An arginine with an aromatic neighbour stood out at this site on aminoglycoside phosphotransferase from Actinomycetes, amid a largely acidic surface. The binder was an antibody Fv. All structures and binding effects here were computed, not measured.

Target: MNSESIKRWLDAVGVPGEVVSVGSETDNAWCLLRTEDEGQDGEVAWEVFWREQGNRYDWARFTNEQVACHYLFGRLAWAQVARGAVGVLP

Starting Fv: VH: QVQLVQSGAEVKKPGASVKVSCKASGFTFTNHDMHWVRQAPGQRLEWMGWINPRDGETIYDAKFQGRVTITRDTSASTAYMELSSLRSEDTAVYYCARQDNKTNFDAVWGQGTLVTVSS VL: DIVMTQSPDSLAVSLGERATINCKSSQSVYHKSSGKNLLAWYQQKPGQPPKLLIYWASKRASGVPDRFSGSGSGTDFTLTISSLQAEDVAVYYCKQNYGTRTFGGGTKVEIK

Predicted structure:
Amino acid sequence: MNSESIKRWLDAVGVPGEVVSVGSETDNAWCLLRTEDEGQDGEVAWEVFWREQGNRYDWARFTNEQVACHYLFGRLAWAQVARGAVGVLP
Amino acid sequence: QVQLVQSGAEVKKPGASVKVSCKASGFTFTNHDMHWVRQAPGQRLEWMGWINPRDGETIYDAKFQGRVTITRDTSASTAYMELSSLRSEDTAVYYCARQDNKTNFDAVWGQGTLVTVSS
Amino acid sequence: DIVMTQSPDSLAVSLGERATINCKSSQSVYHKSSGKNLLAWYQQKPGQPPKLLIYWASKRASGVPDRFSGSGSGTDFTLTISSLQAEDVAVYYCKQNYGTRTFGGGTKVEIK
Repeated sequence: MNSESIKRWLDAVGVPGEVVSVGSETDNAWCLLRTEDEGQDGEVAWEVFWREQGNRYDWARFTNEQVACHYLFGRLAWAQVARGAVGVLP
Repeated sequence: QVQLVQSGAEVKKPGASVKVSCKASGFTFTNHDMHWVRQAPGQRLEWMGWINPRDGETIYDAKFQGRVTITRDTSASTAYMELSSLRSEDTAVYYCARQDNKTNFDAVWGQGTLVTVSS
Repeated sequence: DIVMTQSPDSLAVSLGERATINCKSSQSVYHKSSGKNLLAWYQQKPGQPPKLLIYWASKRASGVPDRFSGSGSGTDFTLTISSLQAEDVAVYYCKQNYGTRTFGGGTKVEIK
């Protein structure tokens, strides 16, 4: 799972596409961004946060794309399980 | 060292426009929203608006809507604030400030730019 | 917009004495899902930009002396300087980040 595929996997667990923004920052969305100008020694970083009213909540920075994607997926997939939107068989 | 350096003081006539620059250094310019705040002599601080330098999206306070334009040049790591149709009450010190990603408050400020509007 | 009202407008305090500044917002600035009051205090000296002292109502910014403390929740907030020093003569502003952004009118602190 990477930044190009994560929205399809989130769709599979019922997360609406409009609450996830990949590659751009959007208010009232979970944002996943690649920061190209960040690095000491040219390193790329990946940032994940909820954006609301110009504020960044649960802001996290990763040096690995896969880790950032699994972090975002885990948060949103767990929320779907917790609210019963994903079928958990008895 | 994280730093914001603003352009120098300006004197303008009523009806003119002014454009103030804010050059960033010591951090990744596109990772932080930039805010513009002004202060008339002896008056409170007034928030004017912000820009997300990654995509250029802006939000303005209703008081300044229609007269303020906030822009950036990512290749120069510089934000700009332009205020048009100047009046004498626009005489103020204009500040840029960088939003912190964890706290969302402004801990890094430019030195300020005095804009004087007089006939 | 959220209106921020400070009191008093000015305050004269003897060196080493306690200064108390109040800030009231027209609506709650408590962000429930993060558990934070989105309220900051700034200090401003003449000819200088504002300096962040307190964020999230009560958390001191880096390098801020512990004589500065913030308290309150929701709509009512207080900045306290427990023992005023000469270098604390300034104007103090509260600011909210819950809606857009709004500063209070300021409180000028002077030595008595």

Numbering is sequential along each chain; H: and L: mark the heavy and light chains, and unprefixed residues are the target's. That arginine, Arg56, lay in a stretch from Arg51 to Trp59 engaged by both chains, while the heavy chain also reached Glu25, Asp37 and Glu38. Each mutant was compared with the baseline, the best design so far.

## H:N104E

The predicted effect of H:N104E was unfavorable for binding. In CDR-H3, H:Asn104 had rested against Asn55 and hydrogen-bonded to the Arg56 backbone. Glutamate kept the packing but lost the bond, perhaps because it lacks the amide's donor.

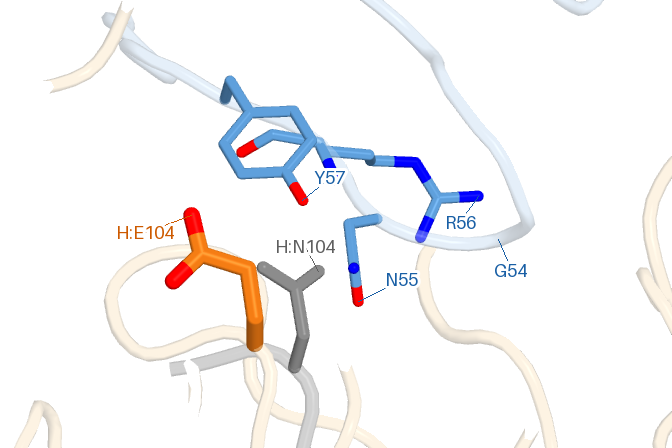
H:N104E beside Asn55 and Arg56, with the old side chain gray, the new one orange and target residues blue. Each close-up shows one of several predicted models, with close polar atoms joined by dashes; the description keeps to bonds found in a majority of the models.

## H:N52H

The H:N52H change seemed to hurt predicted binding. Histidine preserved this CDR-H2 asparagine's hydrogen bond to Glu25 and added packing against it, so the contacts did not explain the loss.

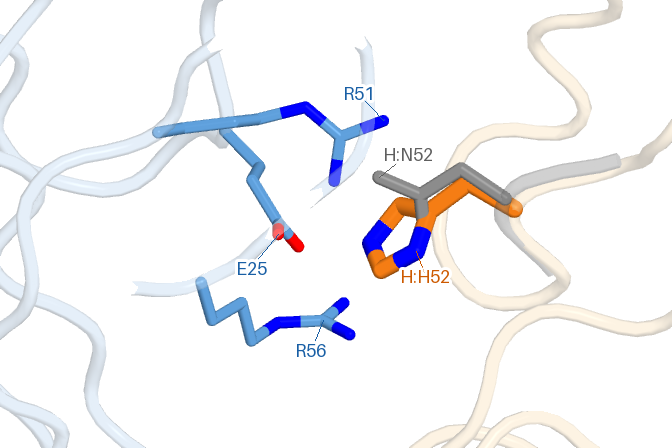
H:N52H with Glu25, Arg51 and Arg56.

## H:T28Y

Our model estimated that H:T28Y left binding about the same. In CDR-H1, threonine had bonded to the Asp37 backbone and leaned on Glu38. Tyrosine lay along Glu36 to Glu38 and hydrogen-bonded instead to Asp41 and the Gly42 backbone, apparently an even trade. Threonine stayed.

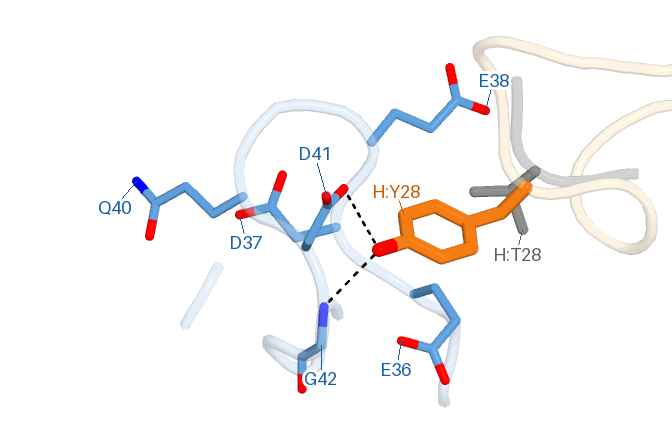
H:T28Y near Glu36, Asp37, Glu38, Asp41 and Gly42.

## L:R101E

For L:R101E, the computed effect on binding was unfavorable. The CDR-L3 arginine had hydrogen-bonded to Asn55 and the Gln53 backbone. Glutamate, shorter and unable to donate such bonds, made no lasting contact with the target.

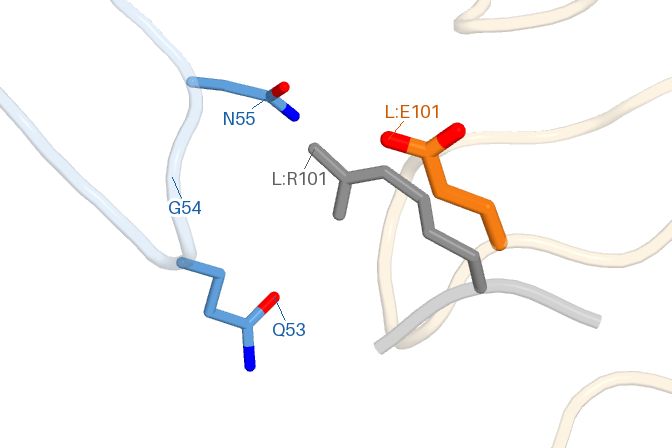
L:R101E with Gln53, Gly54 and Asn55.

## H:N52D

H:N52D appeared to hurt modelled binding badly. Aspartate gained a salt bridge to Arg51, but replaced the hydrogen bond to Glu25 with a close approach of negative charges. That repulsion probably outweighed the new pairing.

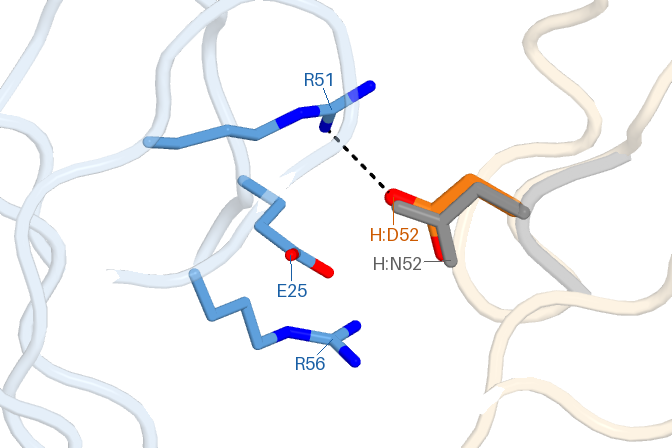
H:N52D among Glu25, Arg51 and Arg56.

## L:R101H

The model estimated that L:R101H diminished binding. Histidine only grazed Asn55, arginine's hydrogen bonds disappeared, and L:Ser34 came off Tyr57. Together with the glutamate mutant, this suggested a need for a donor with long reach.

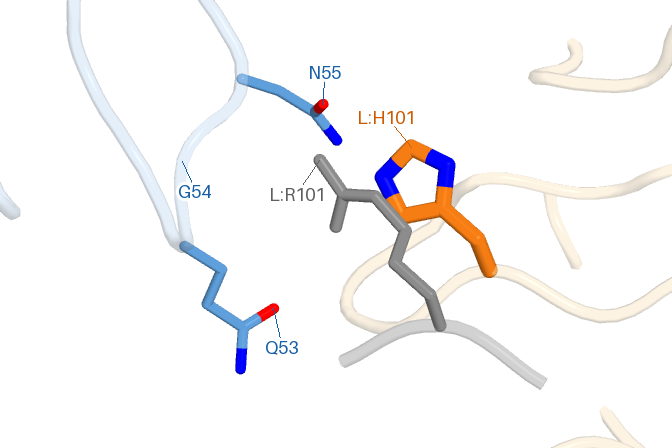
L:R101H beside Gln53, Gly54 and Asn55.

## H:N101P

H:N101P came out as unfavorable for predicted binding. This CDR-H3 asparagine had hydrogen-bonded to Arg56 and sat against Trp59. Proline, having no polar side-chain group, merely packed against Arg56 and gave up Trp59.

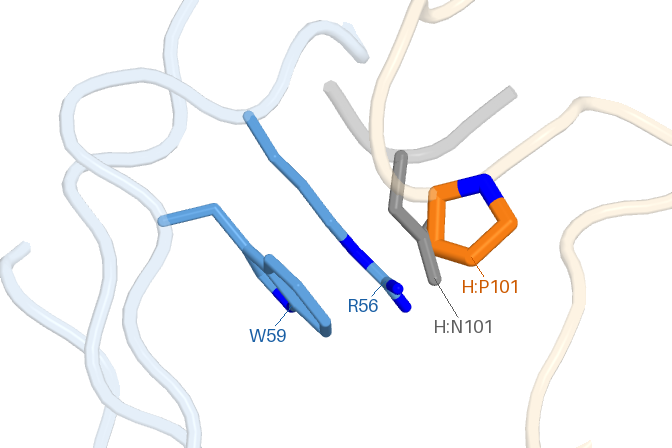
H:N101P with Arg56 and Trp59.

## H:T28D

The H:T28D change seemed to do little to computed binding and was not kept. Aspartate lost threonine's backbone bond and lay against the like-charged Asp37, while H:Asp33 lost its salt bridge to Arg56. New bonds from H:Asn31 to Glu47 and Arg56 may have compensated.

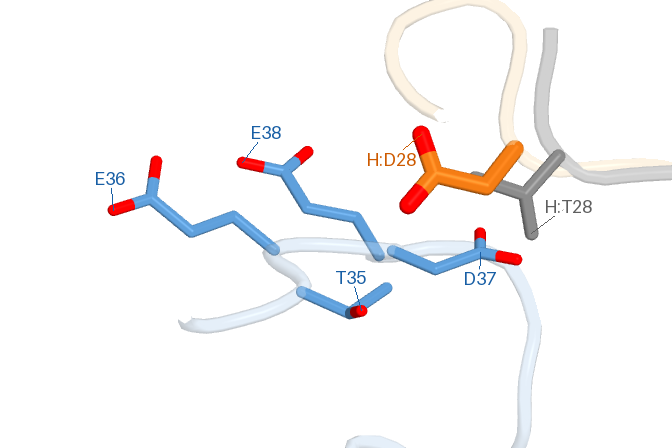
H:T28D alongside Thr35 to Glu38.

## H:Q99L

By the model's estimate, H:Q99L weakened binding. In CDR-H3, glutamine had hydrogen-bonded to the Gly54 backbone; leucine only brushed Gly54 and Arg56. It seemingly offered too little packing to repay the lost bond.

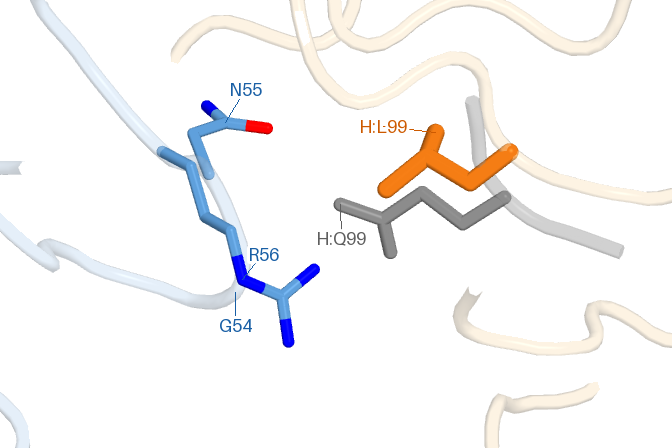
H:Q99L near Gly54, Asn55 and Arg56.

## L:Y98F

The predicted effect of L:Y98F was neutral, and the baseline stood. With or without its hydroxyl, this CDR-L3 ring made only glancing contact with Gln53.

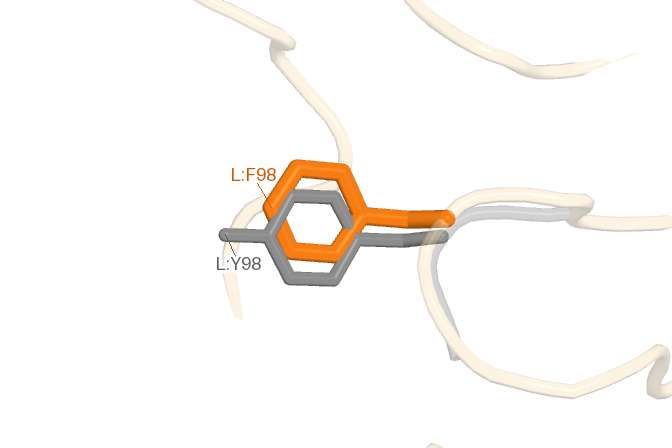
L:Y98F, with no target residue close enough to be drawn.

## H:N101Y

H:N101Y seemed to harm modelled binding. Tyrosine retained the packing against Trp59 but lost the hydrogen bond to Arg56. Proline had lost it too, making that bond the likely common cause.

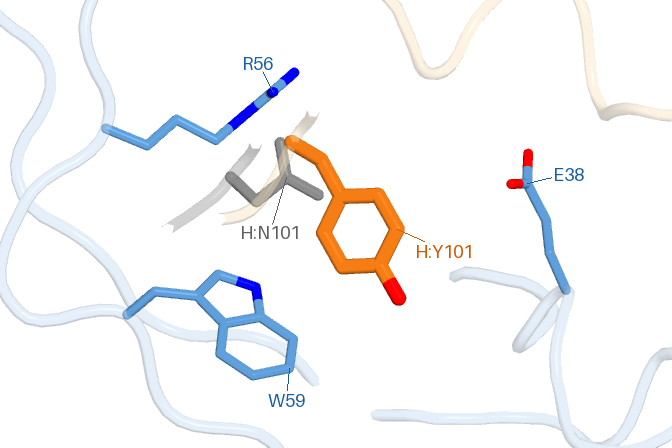
H:N101Y with Glu38, Arg56 and Trp59.

## L:Y98W

Our model estimated that L:Y98W hardly changed binding. The larger ring skimmed Asn55 as well as Gln53 without settling against either, as might be expected at an interface's edge. Tyrosine was retained.

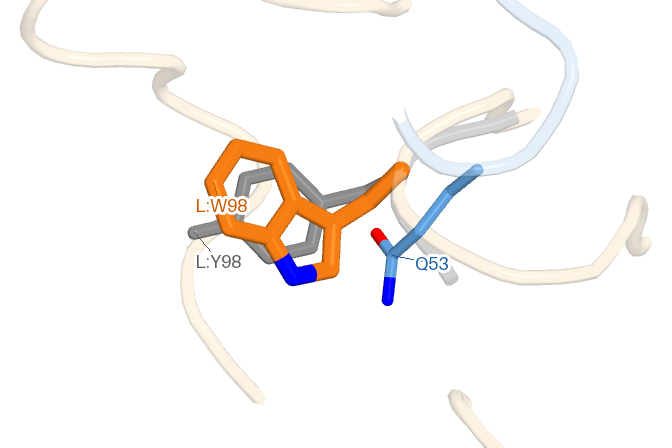
L:Y98W beside Gln53.

## L:N97R

For L:N97R, the predicted effect was unfavorable. This CDR-L3 position kept its backbone bond to Asn55 and added a side-chain bond, but L:Arg101 lost its own bond to Asn55. The arginines may have competed for the same partner.

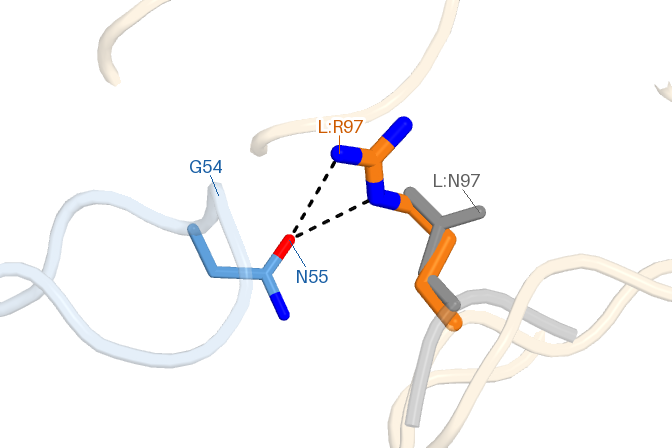
L:N97R with Gly54 and Asn55.

## L:L38M

The L:L38M change seemed to help predicted binding, and this mutant became the baseline. In CDR-L1, leucine had scarcely reached Asn55 and Tyr57, whereas the longer, flexible methionine settled against Tyr57. Hydrogen bonds also appeared from L:Asn97 to Asn55 and from the H:Thr28 backbone to Glu38. Methionine suits aromatic rings, but leucine had reached Tyr57 in several poorer mutants, so that contact may be only part of the explanation.

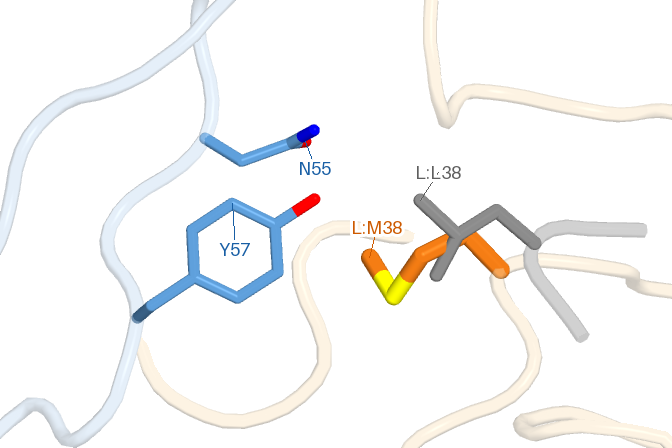
L:L38M beside Asn55 and Tyr57.

## H:D33Y

The model estimated that H:D33Y boosted binding over the methionine baseline, and it was kept. In CDR-H1, aspartate had formed salt bridges with Arg51 and Arg56 while sitting close to Glu25. Tyrosine hydrogen-bonded to each of these and packed against Glu25, Gly54 and Arg56, probably relieving repulsion while filling space. H:Glu57 also took up a salt bridge to Arg51, and the H:Asn31 backbone bonded to Arg56.

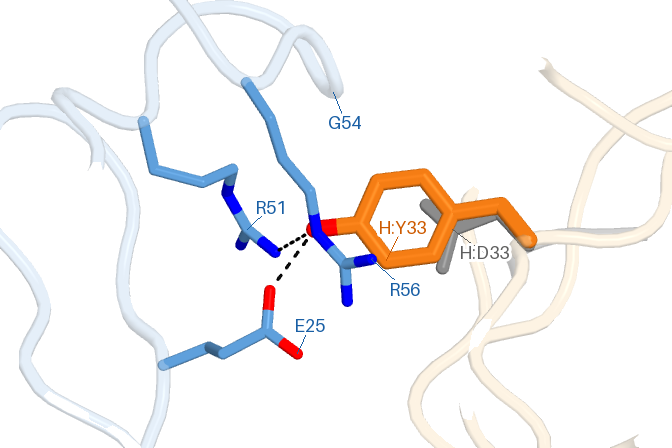
H:D33Y among Glu25, Arg51, Gly54 and Arg56.

## What the target favored

The best design carried L:L38M and H:D33Y. Its predicted binding was far better than the starting Fv's, and its interface was modelled with confidence.

Final Fv: VH: QVQLVQSGAEVKKPGASVKVSCKASGFTFTNHYMHWVRQAPGQRLEWMGWINPRDGETIYDAKFQGRVTITRDTSASTAYMELSSLRSEDTAVYYCARQDNKTNFDAVWGQGTLVTVSS VL: DIVMTQSPDSLAVSLGERATINCKSSQSVYHKSSGKNMLAWYQQKPGQPPKLLIYWASKRASGVPDRFSGSGSGTDFTLTISSLQAEDVAVYYCKQNYGTRTFGGGTKVEIK

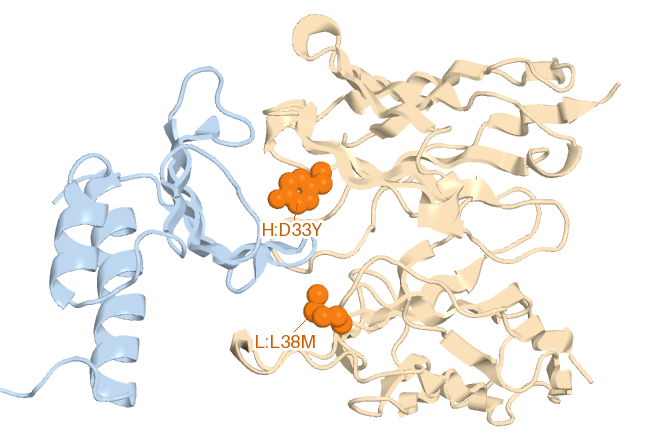
The final complex, with the target pale blue, the binder pale orange and the changed side chains as orange spheres.

The predictions favored polar side chains that could bond to the stretch from Gln53 to Arg56, especially its backbone: amides at H:Gln99, H:Asn101, H:Asn104 and L:Asn97, and a long donor at L:Arg101. Where Glu25 lay near Arg51 and Arg56, they preferred neutral hydrogen-bonding groups, the compact H:Asn52 and the aromatic H:Tyr33, to aspartate. Against Tyr57 they favored the flexible, hydrophobic L:Met38. H:Thr28 and L:Tyr98 tolerated the replacements tried, without gain.

The predictions argued against placing a carboxylate beside Glu25, even for a salt bridge, against trading the central hydrogen bonds for loose packing, and against bringing another arginine to Asn55.